The binder covered a long, exposed β-strand on a PKD domain-containing protein from Neomicrococcus aestuarii, together with the shorter strands and loops beside it.

Target sequence: MTASDFQQLPIPPSTINLDTQGNTLRTAHTNIYATASVRNLNTTVLGQPVRVRAVPIEYIWNYGDGTTRRTYKSGEAVAGDPFDVQTETSHQFEETGTFPINLTTVYTGQFSVNGGPWISINGVARVDSAPESMTVWKTKRSLVAEDCIANPGAIGCNDG

Starting binder, a 64-residue minibinder: MIKFDKDEPYALIYFWLDGKPKYMAQLTEKKLSNFYAFKKGKLKKASKKEKEKILKIYELVKKR

The two are predicted to dock like this:
């Protein structure tokens, strides 16, 4: 089985998980991790049954804010409150906005022809996950003396 | 239009996105009430969906 054959297989993607459920604050450590696993597939090459084992070895993150990152672990959920907790796969957004989160999982592979020995594939397969979306907020508190609707110019009703 | 409980200490909390305010609510002792959204630069009463979103965002940050 060639690297090209491996790269054309329908290898299932990893799932992107947003531990803060798609909302965070700017500059906060935001845990973004993947659910990933070894994939077992069956196919036919040159008329012979071939079993394929695809193993995730690298995760390429694009955070939509101009930042990309490579990790070698998929990550995991934080126990308890995940907000502003740094993890191996966490990211800090510098500005407010809505950012598409993309993940490419890099698989190495092995194949077995007709129940024979497992042979390493010389090359990798790259599989894109369904994107997620992160909304990054900033919060600001103001004390008020008056009703902002009745007096829009009142102290605490406007923000510079 | 906007009515606040003036018998208790309170603050306004603004939720900013893309360099401008998107939502506002009254904050009293870490509890939100009186939810508003900015639409074309004006405050309008928040819809049910907008209120739920504001509460979701606030739950992330209320311990700070």
């Amino acid at each position: 089985m060639t690297a090209s054959d491996f790269q054309q297989l329908p290898i299932p993607p990893s799932t992107i998980n947003l531990d803060t459920q798609g909302n965070t604050l700017r500059t906060a450590h935001t845990n973004i991790y993947a659910t990933a696993s070894v994939r077992n597939l069956n196919t036919t090459v040159l008329g012979q049954p071939v079993r394929v084992r695809a193993v995730p070895i690298e995760y390429i993150w694009n955070y939509g804010d101009g930042t990309t990152r490579r990790t070698y672990k998929s990550g995991e959920a934080v126990a308890g409150d995940p907000f502003d907790v740094q993890t191996e796969t966490s990211h800090q957004f510098e500005e407010t906005g809505t950012f598409p989160i993309n993940l490419t999982t890099v698989y190495t592979g092995q194949f077995s022809v007709n129940g024979g020995p497992w042979i390493s594939i010389n090359g990798v397969a790259r599989v894109d996950s369904a994107p997620e979306s992160m909304t990054v907020w900033k919060t600001k508190r103001s004390l008020v003396a008056e009703d902002c609707i009745a007096n829009p110019g009142a102290i605490g009703c406007n923000d510079g | 239009m906007i009515k606040f409980d003036k018998d208790e200490p309170y603050a306004l909390i603004y939720f900013w996105l893309d360099g401008k305010p998107k939502y506002m609510a009254q904050l009293t002792e870490k509890k939100l009430s009186n939810f508003y959204a900015f639409k074309k630069g004006k405050l309008k009463k928040a819809s049910k969906k907008e209120k739920e979103k504001i509460l979701k965002i606030y739950e992330l940050v209320k311990k700070r």

In the starting model, the binder's first strand lay alongside target residues Trp137 to Val144 and paired with them through backbone hydrogen bonds. The binder's helix ran past Trp137 toward the target's Leu25 and Phe83. All structures and outcomes here were predicted by computer, and none was tested experimentally.

Each variant carried one edit to the binder and was compared with the reference, meaning the best design up to that point.

## Variant 1: Asp18Thr

Asp18, in the loop after the binder's first strand, hydrogen bonded through its backbone to the target's Thr96. With threonine there, the design ranked far worse, and no reliable binding arrangement was predicted. Aspartate often stabilizes tight turns, so the branched threonine may have disturbed the loop shape that presented this backbone to the target.

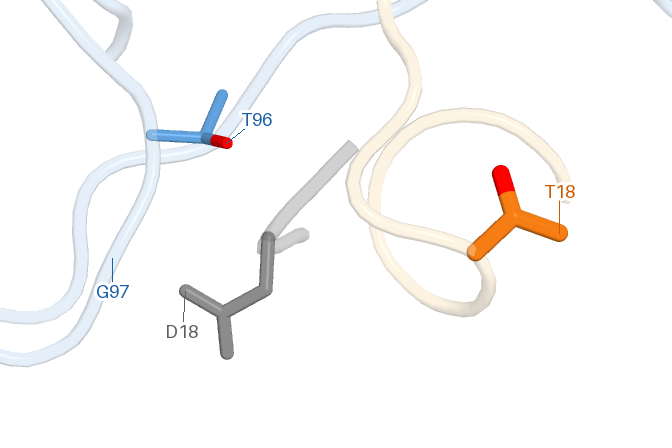
Asp18Thr overlaid on the reference pose near target Thr96 and Gly97, with the old side chain gray, the new one orange and target residues blue. Only one of the repeated predictions is pictured each time, with dashes for its possible hydrogen bonds; the text follows the consensus of the predictions, so the two can differ.

## Variant 2: Trp16Tyr

Trp16, on the first strand, paired its backbone with the target's Lys138 and rested against Lys138 and Asp159. The calculation favored tyrosine, and this variant became the reference. The backbone pairing remained, while the smaller ring now touched Lys138 and Lys140. Aromatic rings sit well against the hydrocarbon stems of lysines, which may explain the gain.

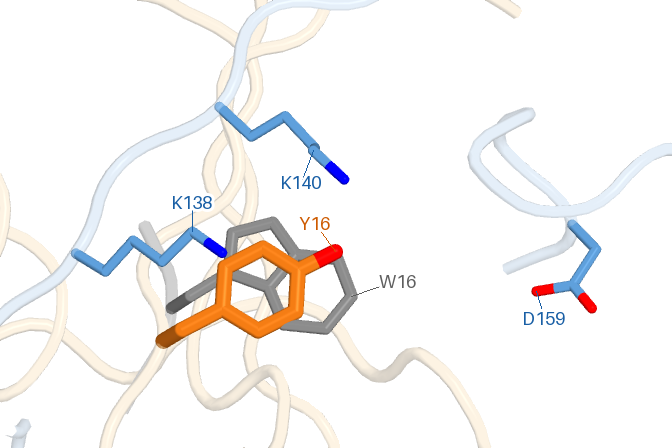
Trp16Tyr with target Lys138, Lys140 and Asp159.

## Variant 3: Leu17Lys

Leu17, at the end of the first strand, nestled against the target's Gly97, Thr135 and Trp137. Lysine underperformed in silico by a wide margin. It reached the same residues, so the likely cost was placing a positive charge in an uncharged patch with nothing to balance it.

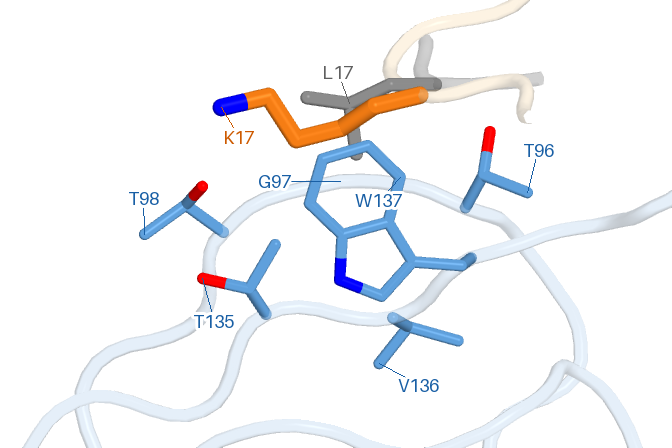
Leu17Lys with target Gly97, Thr135, Trp137 and their neighbors.

## Variant 4: Met24Tyr

Met24, on the binder's second strand, had no consistent contact with the target. The tyrosine variant ranked worse. The new ring found no lasting partner either, so the contacts did not explain the decline.

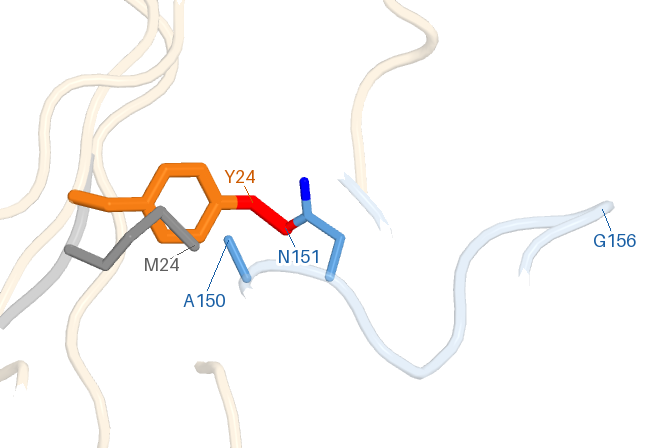
Met24Tyr with target Ala150, Asn151 and Gly156.

## Variant 5: Asp18Lys

This edit reversed the charge of loop residue Asp18, whose backbone bonded to the target's Thr96. It was strongly disfavored by the calculation, which could not place the binder with any certainty. As with threonine, losing the short acidic side chain may have unsettled the turn.

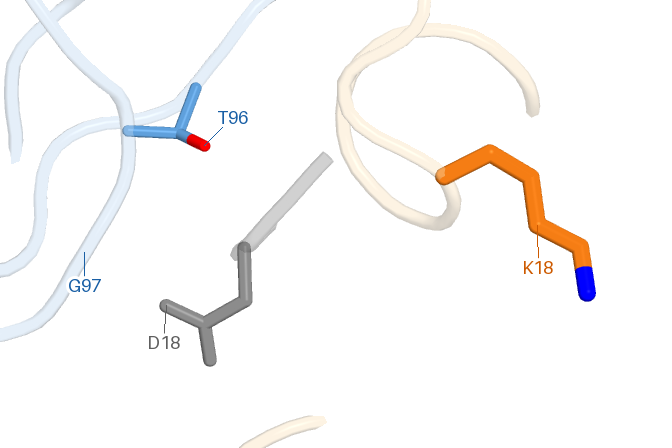
Asp18Lys overlaid on the reference pose near target Thr96 and Gly97.

## Variant 6: Leu17Gln

Glutamine, polar but uncharged, replaced Leu17 against the target's Gly97, Thr135 and Trp137. The variant ranked about level with the reference and was not adopted.

Gln17 kept those contacts and added a hydrogen bond to the target's Thr98. In the binder's helix, Leu60 shifted from target Asn23 to Leu25 and Lys63 reached Phe83, while Arg64, just beyond, bonded to the backbone of Arg26. The site evidently tolerated a neutral polar group, perhaps because the bond to Thr98 offset the loss of hydrophobic surface.

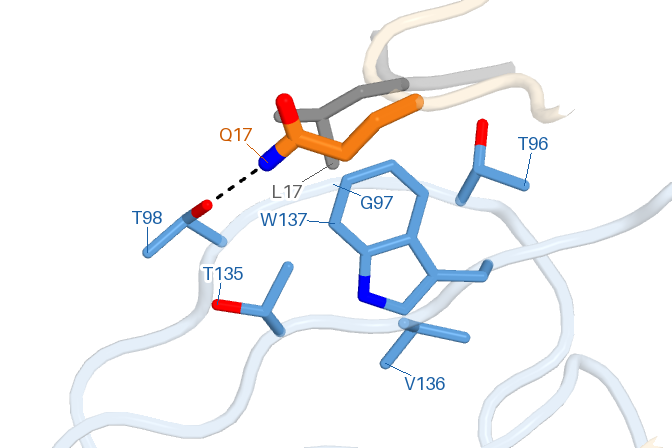
Leu17Gln with target Gly97, Thr98, Thr135 and Trp137.

## Variant 7: Tyr36Ser

Tyr36, on the binder's fourth strand, did not regularly touch the target. Trimming it to serine left the ranking essentially unchanged, and tyrosine stayed. Serine also remained out of contact, suggesting that the ring contributed little in this design.

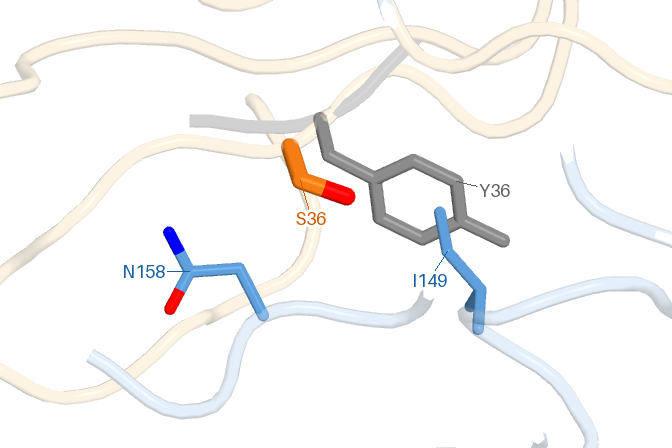
Tyr36Ser with target Ile149 and Asn158.

## Variant 8: Phe15Tyr

Phe15, on the first strand, lay against the target's Trp137 and Thr139, and the edit added a hydroxyl to its ring. The variant ranked far worse, with no dependable model of the complex. The ring probably occupied a snug, nonpolar space where a hydroxyl had neither room nor a hydrogen-bonding partner.

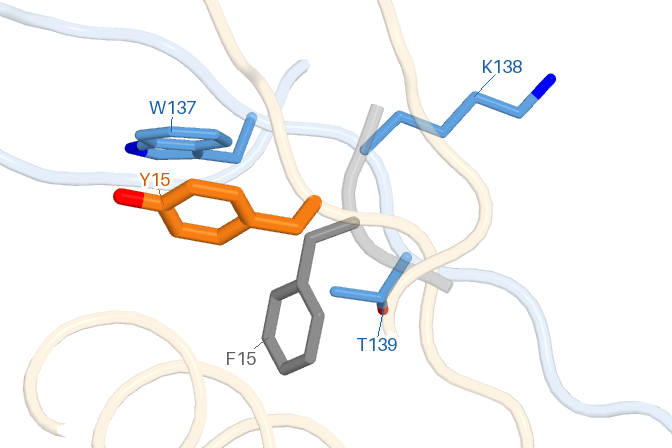
Phe15Tyr overlaid on the reference pose with target Trp137, Lys138 and Thr139.

## Variant 9: Asp18Ser

Serine offered a small, polar replacement for Asp18, the loop residue whose backbone bonded to the target's Thr96. It underperformed badly in silico, and the binder's position again became uncertain. Branched, long and small substitutes had now fared alike, so bulk alone was an unlikely cause. The aspartate's carboxylate itself seemed to matter, possibly by bracing the turn.

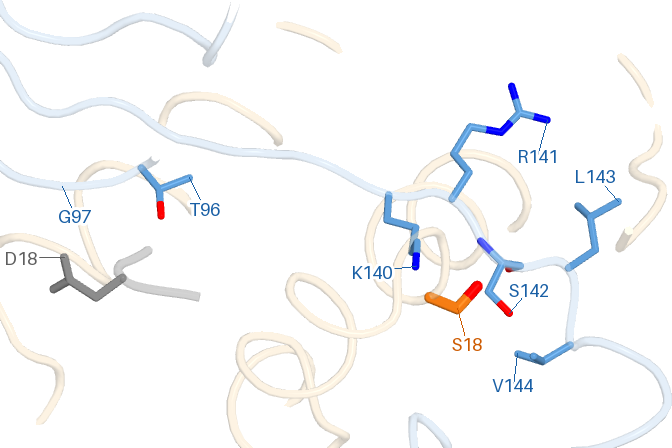
Asp18Ser overlaid on the reference pose, with target Thr96, Gly97 and Lys140 to Val144.

## Variant 10: Glu8Tyr

Glu8, in the loop leading into the first strand, had no lasting partner on the target. The tyrosine variant outperformed the reference in silico and took its place.

Tyr8 covered the target's Leu143, Val144 and Ala145, a nonpolar stretch better suited to a ring than to a carboxylate. The binder's Tyr10 also reached Asp147, and its Gln26 touched Cys148 and bonded to that residue's backbone. Extending the interface over this end of the target strand probably accounted for the improvement.

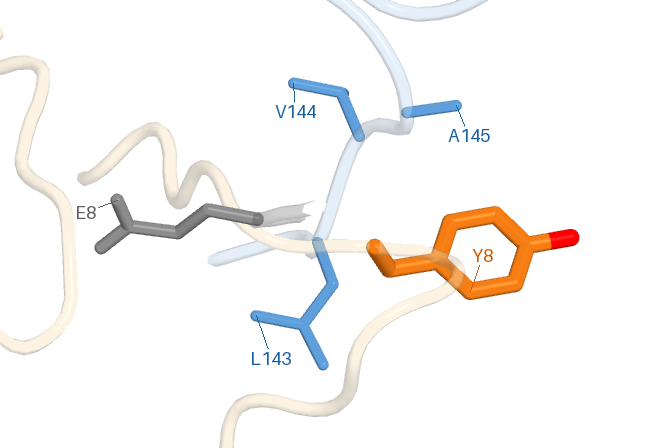
Glu8Tyr with target Leu143, Val144 and Ala145, the earlier binder overlaid on the new pose.

## Variant 11: Lys53Trp

Lys53, in the binder's helix, leaned against the target's Trp137. Tryptophan ranked about the same and was not carried forward. It retained the Trp137 contact and also reached Asn23, but the added surface brought no evident benefit. The lysine's hydrocarbon stem may already have covered the target's ring well enough.

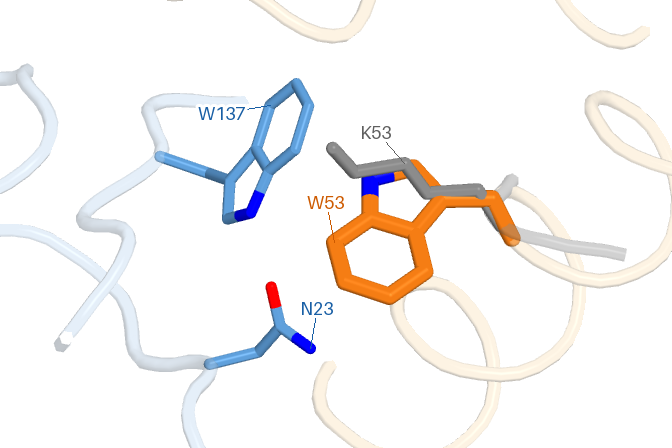
Lys53Trp with target Asn23 and Trp137.

## Variant 12: Leu27Glu

Leu27, on the second strand, had touched the target's Arg141 in the starting design but no longer did so consistently in the reference. Glutamate was favored by the calculation, giving a new reference.

Glu27 formed a salt bridge with Arg141, and this pairing of opposite charges was the likeliest source of the gain. At the helix end, the binder's Leu60 and Arg64 gained contact with target Leu25, and Lys63 with Phe83. Meanwhile, Tyr10 drew away from target Asp147, and Gln26 no longer nestled against Cys148.

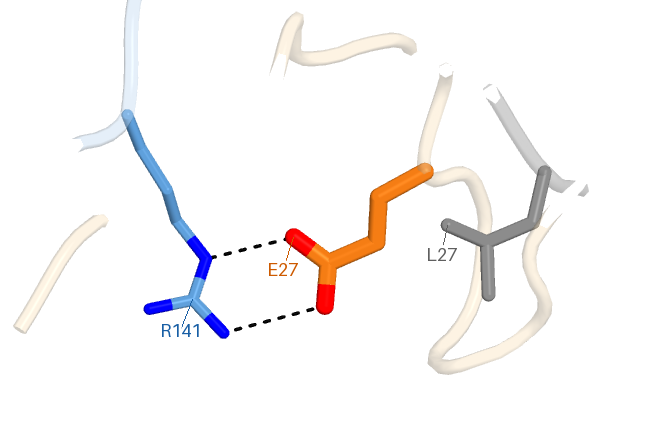
Leu27Glu with target Arg141.

## Variant 13: Leu12Trp

Leu12, on the first strand, paired its backbone with the target's Ser142 and fitted against Val144 and Cys148. With tryptophan, the design ranked worse.

Trp12 kept the pairing and the Cys148 contact but lost Val144. The binder's Ala11 picked up target Leu143, while Lys63 lost Phe83 and Arg64 lost both Leu25 and its bond to Arg26. The large ring may have tilted the binder enough to loosen the far end of the interface.

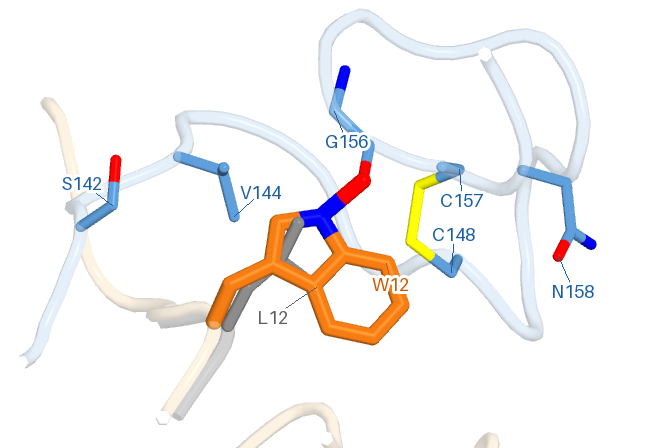
Leu12Trp with target Ser142, Val144, Cys148 and Gly156 to Asn158.

## Variant 14: Phe38His

Phe38, on the fourth strand, made no sustained contact with the target. The calculation disfavored histidine. His38 also stayed clear of the target, yet the binder's Leu60, Lys63 and Arg64 lost interactions with Leu25, Phe83 and Arg26, respectively. The effect was presumably indirect, perhaps because a more polar ring supported the binder's own fold less well.

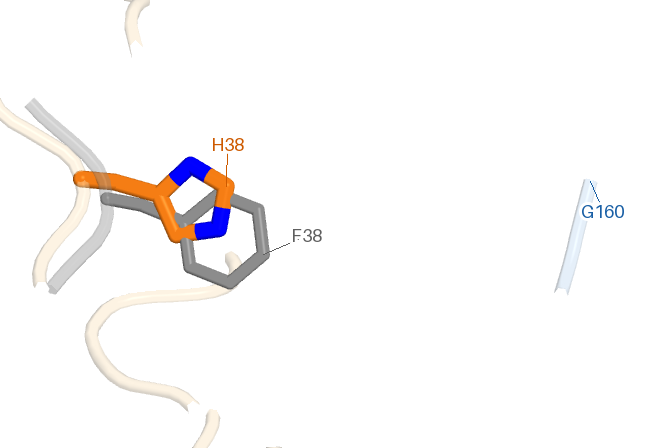
Phe38His with target Gly160.

## Variant 15: Tyr16Trp

This edit restored the starting residue at position 16, where tyrosine paired with the backbone of the target's Lys138 and rested against Lys138 and Lys140. The ranking hardly moved, and tyrosine was retained.

Trp16 now made the same contacts as tyrosine, although the binder's Val61 lost touch with target Thr139. Either ring apparently suited the lysines once Tyr8 and Glu27 were present, so tyrosine's earlier advantage seemed to depend on the rest of the design.

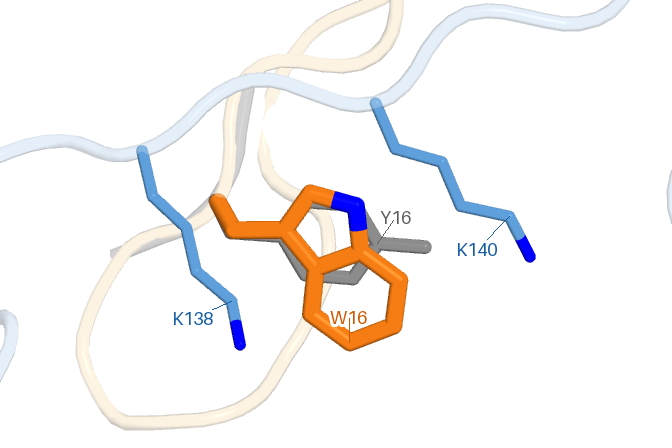
Tyr16Trp with target Lys138 and Lys140.

## Variant 16: Ile2Lys

Ile2, in the binder's N-terminal loop, touched the target's Arg141 and Leu143. The lysine variant ranked on a par with the reference, which stayed in place. Lys2 only grazed Leu143, while the binder's Ala11 gained contact with it. The isoleucine's contacts therefore appeared to be dispensable.

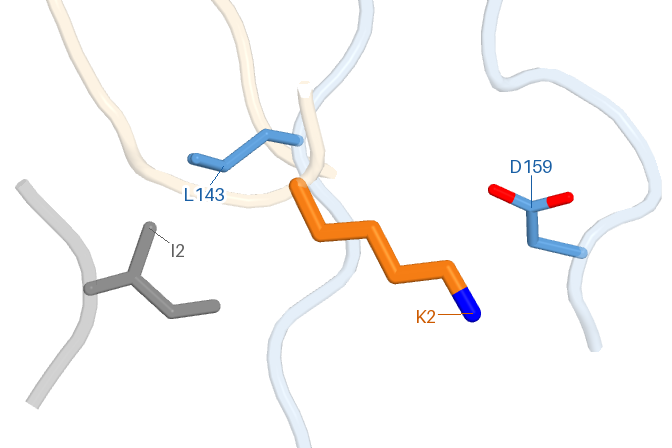
Ile2Lys with target Leu143 and Asp159, the earlier binder overlaid on the new pose.

## Variant 17: Leu17Phe

Phenylalanine put a larger nonpolar side chain in place of Leu17, against the target's Gly97, Thr135 and Trp137. It ranked far worse.

Phe17 touched the same residues, but the binder's Leu60, Lys63 and Arg64 lost interactions with target Leu25, Phe83 and Arg26. The rigid ring may have wedged the binder out of position. Taken with the lysine and glutamine results, this suggested a site that needed moderate size and no charge more than it needed hydrophobicity.

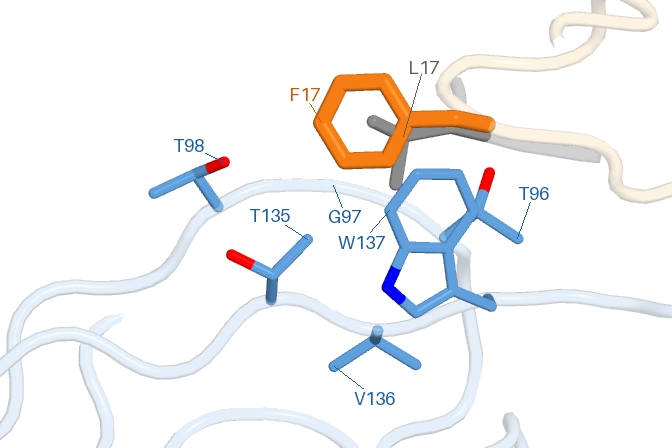
Leu17Phe with target Gly97, Thr135, Trp137 and their neighbors.

## The resulting design

The best design overall was variant 12, which carried Glu8Tyr/Trp16Tyr/Leu27Glu. It ranked far better than the starting binder, and its interface was predicted with confidence.

Final sequence: MIKFDKDYPYALIYFYLDGKPKYMAQETEKKLSNFYAFKKGKLKKASKKEKEKILKIYELVKKR

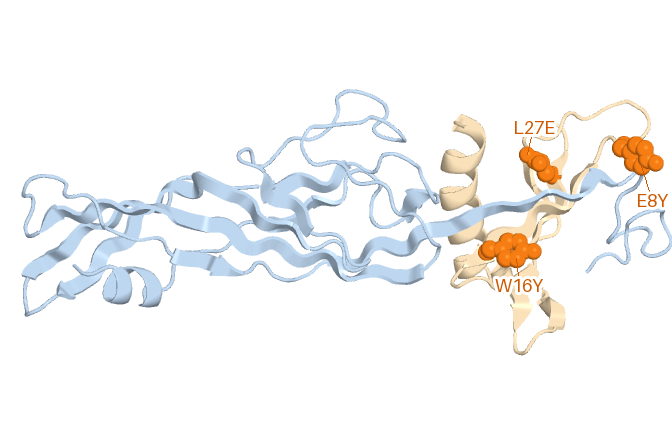
The whole final complex, with the target pale blue, the binder pale orange and side chains that differ from the start as orange spheres.

## What the predictions favored

The modelled interface rested on strand pairing, with binder residues 10, 12, 14 and 16 bonded to the backbones of target Val144, Ser142, Lys140 and Lys138. The binder's Phe15, Leu17, Lys22, Tyr23, Lys53 and Ile57 surrounded the target's Trp137. Farther along, binder residues 60 to 64 covered Leu25 and Phe83, with Lys63 and Arg64 forming salt bridges to Asp81 and Asp84, although those binder positions were never varied.

The predictions favored keeping Asp18 in the loop by Thr96, phenylalanine at position 15, and a medium-sized, uncharged residue such as leucine or glutamine at 17. They also favored leucine at 12, tyrosine or tryptophan at 16 against the target's lysines, tyrosine at 8 over Leu143 to Ala145, and glutamate at 27 opposite Arg141. Positions 2, 36 and 53 each tolerated the substitution tried.

The changes to avoid, by these calculations, were replacing Asp18, adding a hydroxyl at 15, placing a positive charge or a ring at 17, and enlarging 12 to tryptophan. Met24 and Phe38 were also better left in place, even though neither consistently touched the target.